Side-chain swaps in a minibinder against an RNA polymerase sigma factor

The target is an RNA polymerase sigma factor, or possibly one domain of it: MDTVRDGAPADRREFADWVRPHLPAMARLAARLAPDAERDDVVQEALLRAWLKRRQYDEGKGTPTAWLLAITADRAGRARARGRPDVLARERQVEPVSDAGLDLRQALDRLTGRQRAAVDCVYFVGLTVAETAAVMRCAEGTVKSTLADARTRLRALLEVAG

The starting binder: MSKEYLENLKKDELIDLQLTILYLMIEEGIGDKEKIEKEWKYVKDNYDDILKNYSKEELIEEAEKFYKILNQ

Predicted starting complex, target first:
């Protein structure tokens, strides 16, 4: 059955089929953007939000992947803002990143917020420039220039470490 | 890249380093493009499995291998 050109799923079963191919990317993005939060909880909140807002999806503004990932990024941001690199998150990460003080983590921390978002999307999650632009709510050209600046910083770090 | 530096990284940090190196190689056109893209895709798509199943020593060797190619 062809649900066609609306782009938005009509019911729960159609919604589940619609989101299933995107769940791995959503989970990877949640893990990158909210490392101290439970990844599955962030994804579940994103799915609930996507379901409630499904009629607002506009195929003309972007792909389902980009839309779902933008919602995931928003939920991850809210999870992070709830203030919680709390004790539970640190205990679950027995090997805290800050304790290692490692050069790659420090280099990523020296990137601007936009540079870090672009690197997370492209290097680690594997989003296209177009999908990254949708997640970051900026032009593709801005993504490209942001990645070029981030690359320069990452290259410098790798040369110093070697 | 010093062995001391790599030995101080945790396994997830070593995988992140490998992904960073691989993607830089893709952007700069270093190495065999198809092979490097395939490796980058494999590592990012199997991250949790690699974290679970690779030893730290194996991850260090992979990072050193690609770092060497990146800096040719």

However plausible they seem, the structures and binding effects described here are computed predictions, not measurements.

Binder Leu24, in helix 2, rests against the target's Tyr123 and Arg151. What happens if we change leucine 24 to methionine? The mutant is predicted to bind far more weakly. Methionine lies against target Leu154, Arg155 and Leu158 instead, while binder Tyr67 loses its packing against Leu158. The new contacts apparently cannot repay the lost ones.

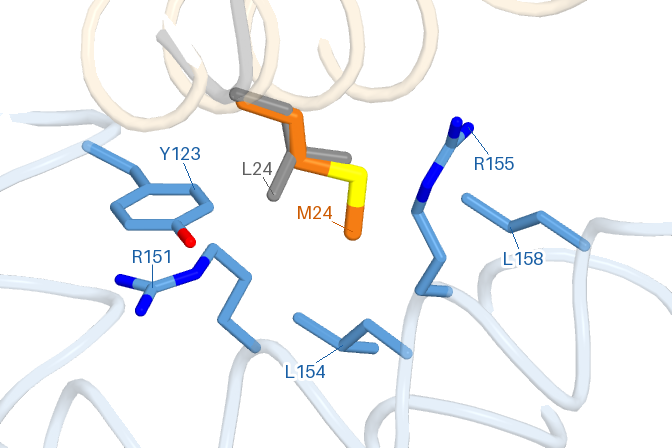
Leucine 24 to methionine, with the old side chain gray, the new one orange, and target Tyr123, Arg151, Leu154, Arg155 and Leu158 blue. Throughout, dashed lines are the polar contacts of just the one model drawn; the discussion ignores those that don't recur across predictions.

What if leucine 24 to methionine comes with tryptophan 40 to tyrosine? Binder Trp40, in helix 3, hydrogen-bonds to the backbone of target Tyr123 and touches Gly126. Predicted binding is again far weaker. No reliable bound arrangement emerges, so contacts cannot explain the loss.

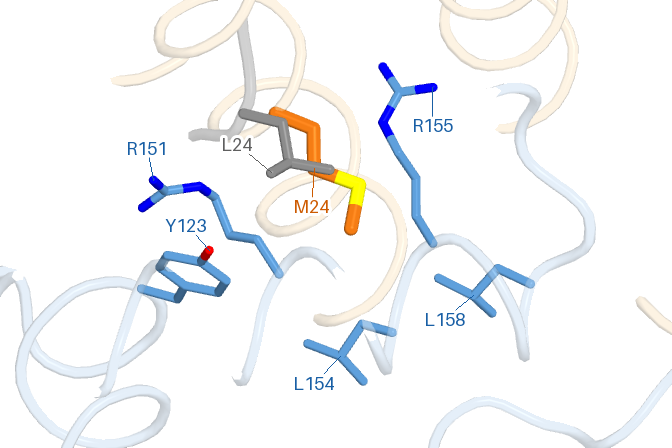
Leucine 24 to methionine among target Tyr123, Arg151, Leu154, Arg155 and Leu158.

How about threonine 20 to isoleucine with aspartate 48 to tryptophan? Binder Thr20, in helix 2, touches target Tyr123, and Asp48, in helix 4, forms a salt bridge with target Arg39. This pair is predicted to bind far more weakly, and its placement is uncertain. Losing the charge pair may matter, but either swap could be responsible.

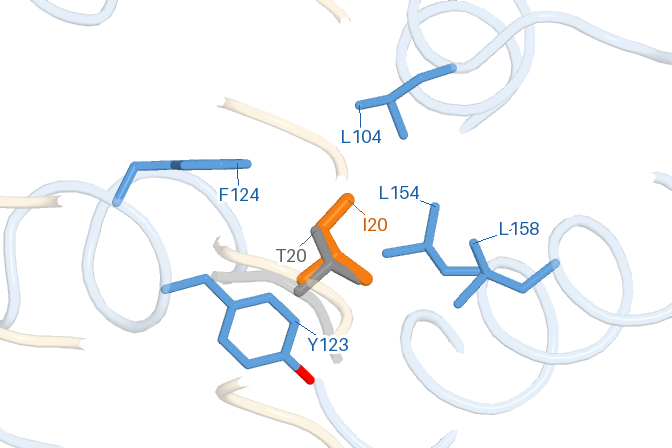
Threonine 20 to isoleucine near target Leu104, Tyr123 and Phe124.

Binder Tyr5, in helix 1, touches target Asp103 and Ala161 and hydrogen-bonds to the Leu104 backbone. What does tyrosine 5 to phenylalanine do alongside leucine 24 to methionine? The mutant is predicted to bind more weakly. Phenylalanine adds target Leu102 but lacks the hydroxyl for the hydrogen bond. Met24 again leaves target Tyr123, and binder Tyr67 lets go of target Leu158. These losses seem to outweigh a new salt bridge from binder Glu28 to target Arg151.

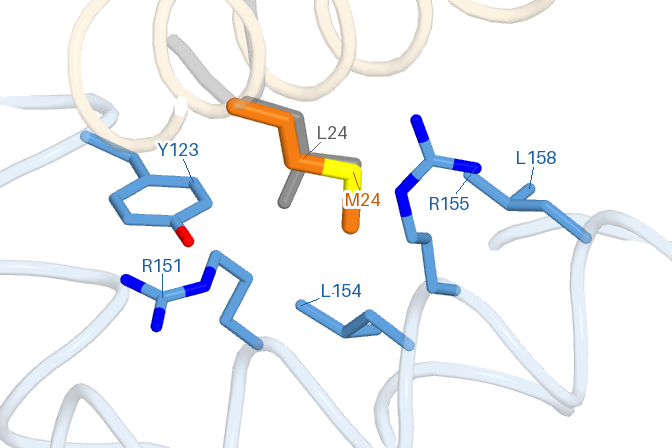
Leucine 24 to methionine beside target Tyr123, Arg151, Leu154, Arg155 and Leu158.

Binder Glu27, in helix 2, hydrogen-bonds to target Tyr123 and leans on Arg151. What follows from glutamate 27 to tyrosine, plus aspartate 48 to glutamate at the salt bridge to target Arg39? Much weaker binding is predicted, with no dependable picture of the complex. Glutamate preserves the charge at 48, which casts suspicion on the bulky tyrosine without isolating it.

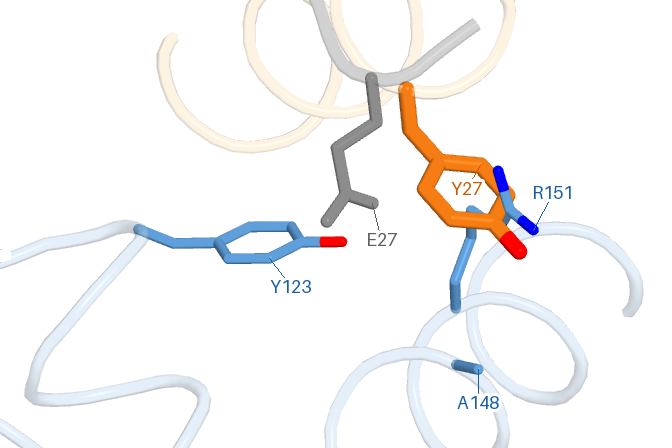
Glutamate 27 to tyrosine, with the mutant laid onto the earlier design's pose, near target Tyr123, Ala148 and Arg151.

Binder Met1 only grazes target Leu158, Ala161 and Gly162, whereas Tyr67, in helix 5, sits against target Leu158 and Gly162 and hydrogen-bonds to the Leu158 backbone. What about methionine 1 to phenylalanine with tyrosine 67 to isoleucine? This mutant is predicted to bind more weakly. Phe1 settles on target Leu158, but Ile67 makes no lasting contact, and binder Asn71 loses its hydrogen bond to target Arg155. Isoleucine may be too short to replace the ring.

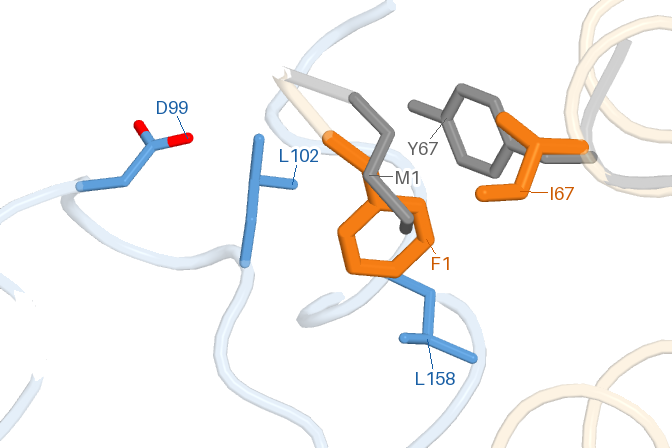
Methionine 1 to phenylalanine and tyrosine 67 to isoleucine, with the old binder laid onto the new pose, near target Asp99, Leu102 and Leu158.

Binder Thr20 and Leu24 both touch target Tyr123. What if we combine threonine 20 to isoleucine with leucine 24 to methionine? The mutant is predicted to bind more tightly and becomes the parent sequence, on which further swaps are made. Ile20 spans target Leu104, Tyr123 and Phe124, while Met24 meets Leu154, Arg155 and Leu158. Since methionine alone does harm, isoleucine earns the credit, probably because a larger, nonpolar side chain suits this hydrophobic patch. That also makes Trp48 the likelier culprit in its earlier pairing with Ile20.

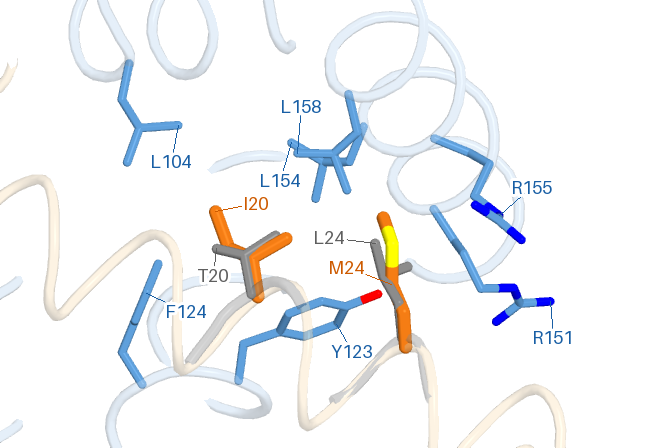
Threonine 20 to isoleucine and leucine 24 to methionine, with target Leu104, Tyr123, Phe124, Arg151, Leu154, Arg155 and Leu158.

Binder Glu4, in helix 1, has no regular partner on the target, and Ile21, in helix 2, just brushes target Leu158. What do glutamate 4 to alanine and isoleucine 21 to serine do? The binder is predicted to bind far more weakly and cannot be placed with confidence. Such sparse contacts do not explain this, though serine might disturb the binder's own hydrophobic packing.

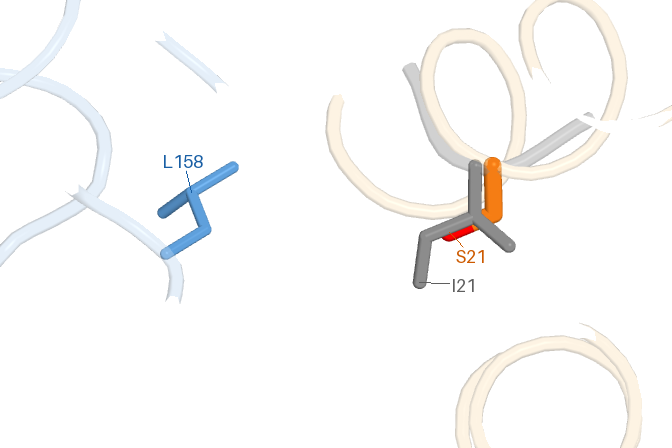
Isoleucine 21 to serine near target Leu158.

Binder Lys10, in a loop, makes no consistent target contact, while Leu70, in helix 5, lies along target Arg155. How does lysine 10 to tyrosine fare with leucine 70 to histidine? Weaker binding is predicted. Tyr10 only skims target Val97 and Arg105, and His70 hardly reaches Arg155. Polar histidine may cover the arginine's carbon chain less well.

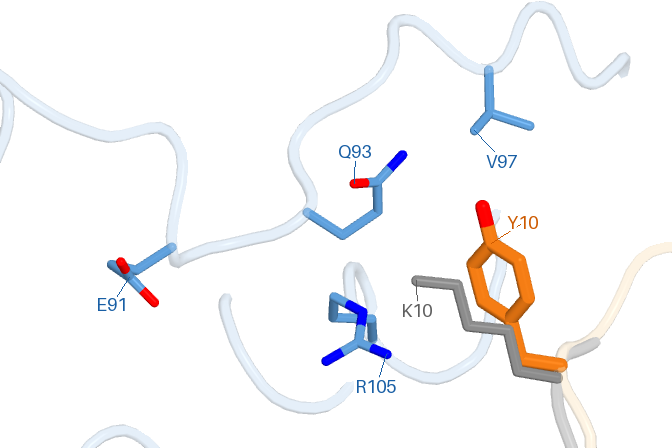
Lysine 10 to tyrosine near target Glu91, Gln93, Val97 and Arg105.

Binder Lys44, in helix 3, touches target Gly126 and sits near the like charge of Arg28. What would you expect from lysine 44 to arginine? It is predicted to bind more tightly, and the swap joins the parent sequence. The positive charges remain close, but Arg44 now rests against target Arg28 and Val125. Flat guanidinium groups can stack, so better packing may offset the repulsion.

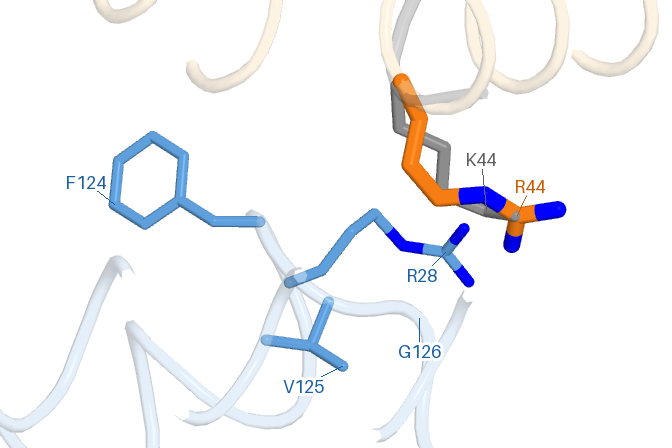
Lysine 44 to arginine with target Arg28, Phe124, Val125 and Gly126.

Target Arg155 forms a salt bridge with binder Glu28, in helix 2, and touches binder Leu70. What comes of glutamate 28 to tyrosine and leucine 70 to tryptophan? Predicted binding is about the same, so the parent sequence stays. Tyr28 lies against target Arg151 and Arg155, and Trp70 against Arg155 and Leu158. Added contact perhaps balances the lost salt bridge.

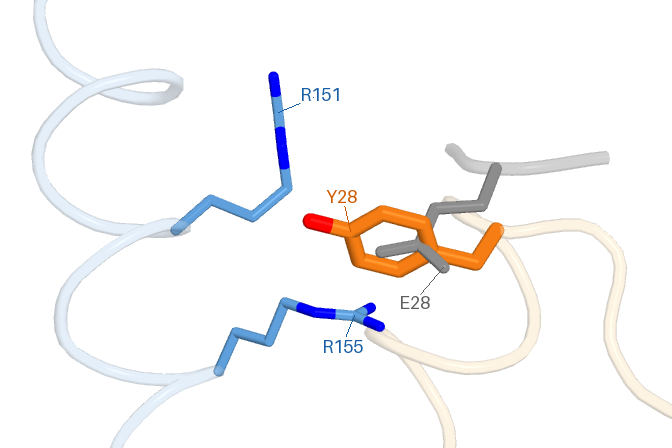
Glutamate 28 to tyrosine beside target Arg151 and Arg155.

Binder Glu13, in helix 2, forms a salt bridge with target Arg105, and the loop residue Tyr47 grazes target Arg32. What if we change glutamate 13 to methionine and tyrosine 47 to phenylalanine? The mutant is predicted to bind far more weakly. Met13 touches target Leu104 and Arg105 but cannot pair charges, and Phe47 has no stable contact. The missing salt bridge is a plausible cause, though neither swap is tested alone.

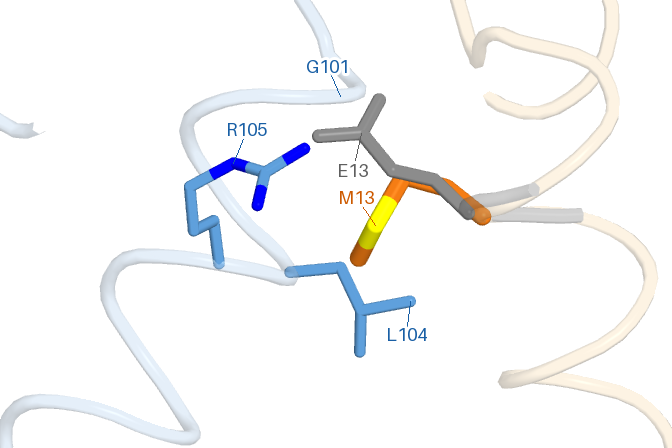
Glutamate 13 to methionine near target Gly101, Leu104 and Arg105.

What does tryptophan 40 to tyrosine do by itself, where the indole meets target Gly126 and the Tyr123 backbone? Binding is predicted to weaken. Tyr40 hydrogen-bonds to the backbone of target Val122 and Tyr123 but loses Gly126, suggesting that the broader ring's packing is worth more than the added bond.

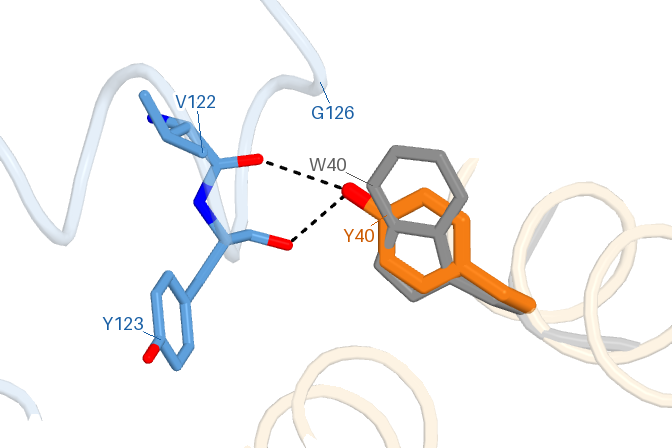
Tryptophan 40 to tyrosine with target Val122, Tyr123 and Gly126.

And tryptophan 40 to tyrosine together with tyrosine 5 to phenylalanine? Binder Tyr5 now touches target Leu102, Asp103 and Ala161 and bonds to the Leu104 backbone. This mutant, too, is predicted to bind more weakly. Phe5 keeps only target Ala161, and Tyr40 again gives up Gly126, which may be enough to explain the result.

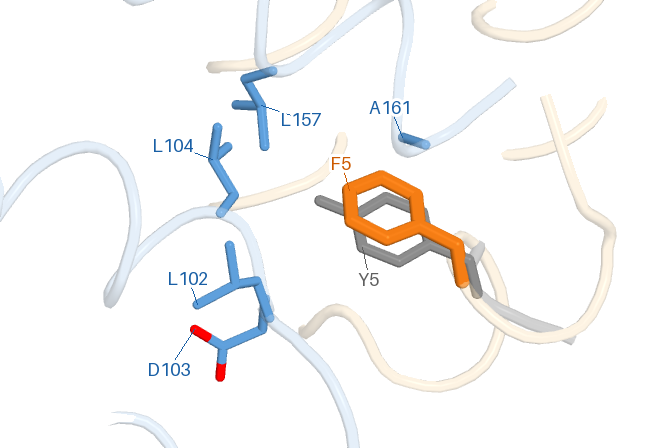
Tyrosine 5 to phenylalanine near target Leu102, Asp103, Leu104 and Ala161.

Binder Tyr23, in helix 2, covers target Val122 and Tyr123, while Arg44 meets target Arg28 and Val125. How about tyrosine 23 to tryptophan with arginine 44 to glutamate? Far weaker binding is predicted, without a trustworthy structure. Glutamate might attract target Arg28, but lost arginine packing or an oversized ring at 23 could overwhelm that benefit.

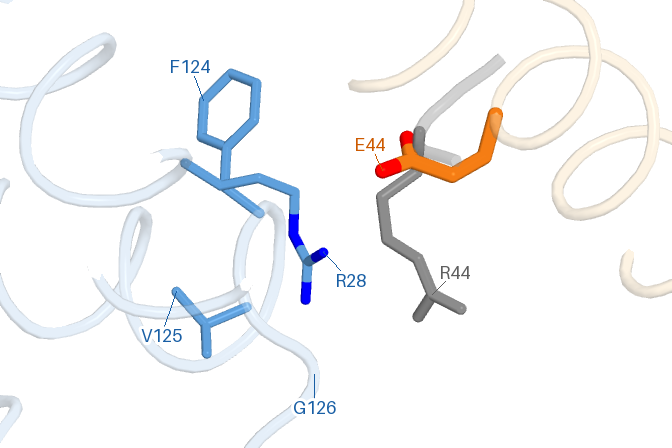
Arginine 44 to glutamate with target Arg28, Phe124, Val125 and Gly126.

What about tyrosine 5 to phenylalanine alone, where the old ring meets target Leu102 through Leu104 and Ala161? Predicted binding is essentially unchanged, and the swap is not kept. Phe5 retains only target Ala161, so the other contacts appear dispensable. This points to Tyr40 as the problem when those swaps are paired.

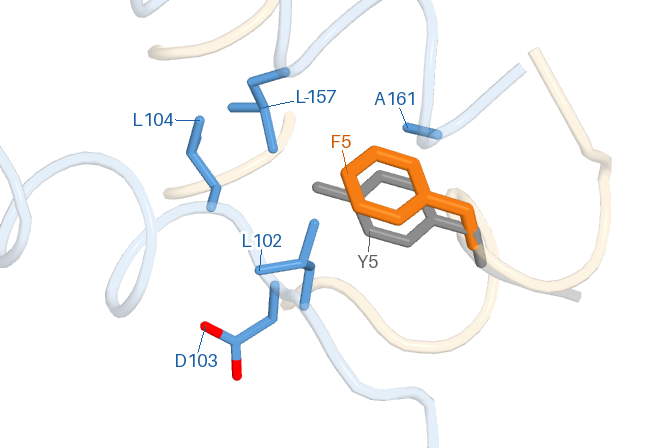
Tyrosine 5 to phenylalanine among target Leu102, Asp103, Leu104, Leu157 and Ala161.

Binder Met24 touches target Leu154, Arg155 and Leu158, and Tyr67 engages target Leu158 and Gly162. What happens with methionine 24 to leucine and tyrosine 67 to tryptophan? The mutant is predicted to bind more tightly, and both swaps are kept. Leu24 returns to target Tyr123 and Arg151. Trp67 gives up the backbone hydrogen bond but lies against target Leu158 and Glu159, while binder Met1 and Glu13 also gain contacts. Restored leucine packing and the larger ring may both help, but their effects cannot be separated.

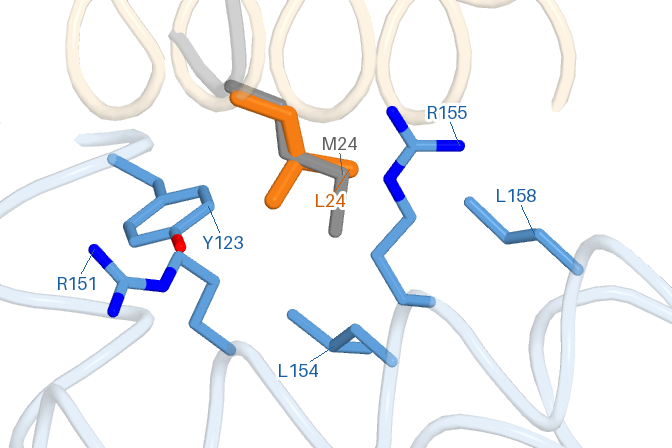
Methionine 24 to leucine with target Tyr123, Arg151, Leu154, Arg155 and Leu158.

Binder Leu19, in helix 2, sits against target Phe124. What does leucine 19 to phenylalanine bring? The mutant is predicted to bind far more weakly, with no convincing bound position. The rigid ring may not fit where leucine does, though no modelled contacts confirm this.

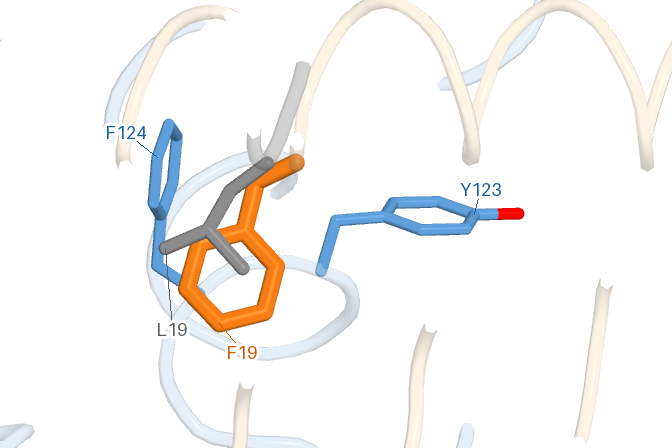
Leucine 19 to phenylalanine beside target Tyr123 and Phe124.

The best design carries threonine 20 to isoleucine, lysine 44 to arginine and tyrosine 67 to tryptophan, and is predicted to bind far more tightly than the start: MSKEYLENLKKDELIDLQLIILYLMIEEGIGDKEKIEKEWKYVRDNYDDILKNYSKEELIEEAEKFWKILNQ

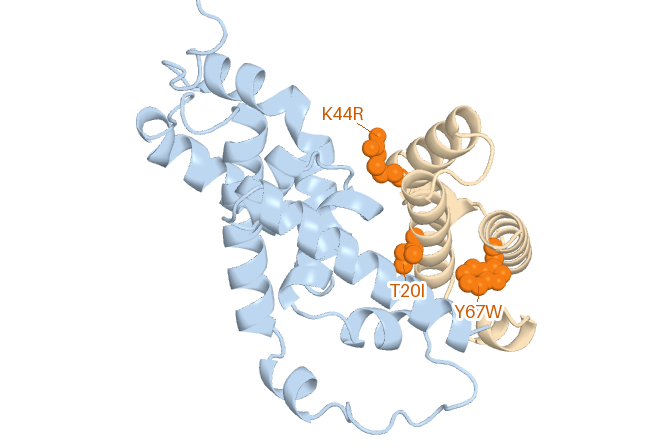
The final complex, with the target pale blue, the binder pale orange, and side chains that differ from the start as orange spheres.

So what does this target want? The predictions favor a closely fitted hydrophobic face on binder helix 2, with Leu19, Ile20, Tyr23 and Leu24 around target Tyr123 and Phe124. They favor broad rings on either side, Trp40 against target Gly126 and Trp67 against target Leu158, and arginine over lysine at 44. Around these, the best design keeps Glu13 near target Arg105 and Leu70 on target Arg155, and pairs binder Asp16, Glu27, Glu28, Asp45 and Asp48 with target Arg32, Arg151, Arg155, Arg28 and Arg39, respectively.

The predictions argue most directly against phenylalanine at 19, tyrosine at 40, and methionine at 24 without Ile20. Less certainly, because these swaps come in pairs, they discourage removing the acids at 13, 27 or 48, shrinking the side chain at 67, or putting polar residues at 21 or 70.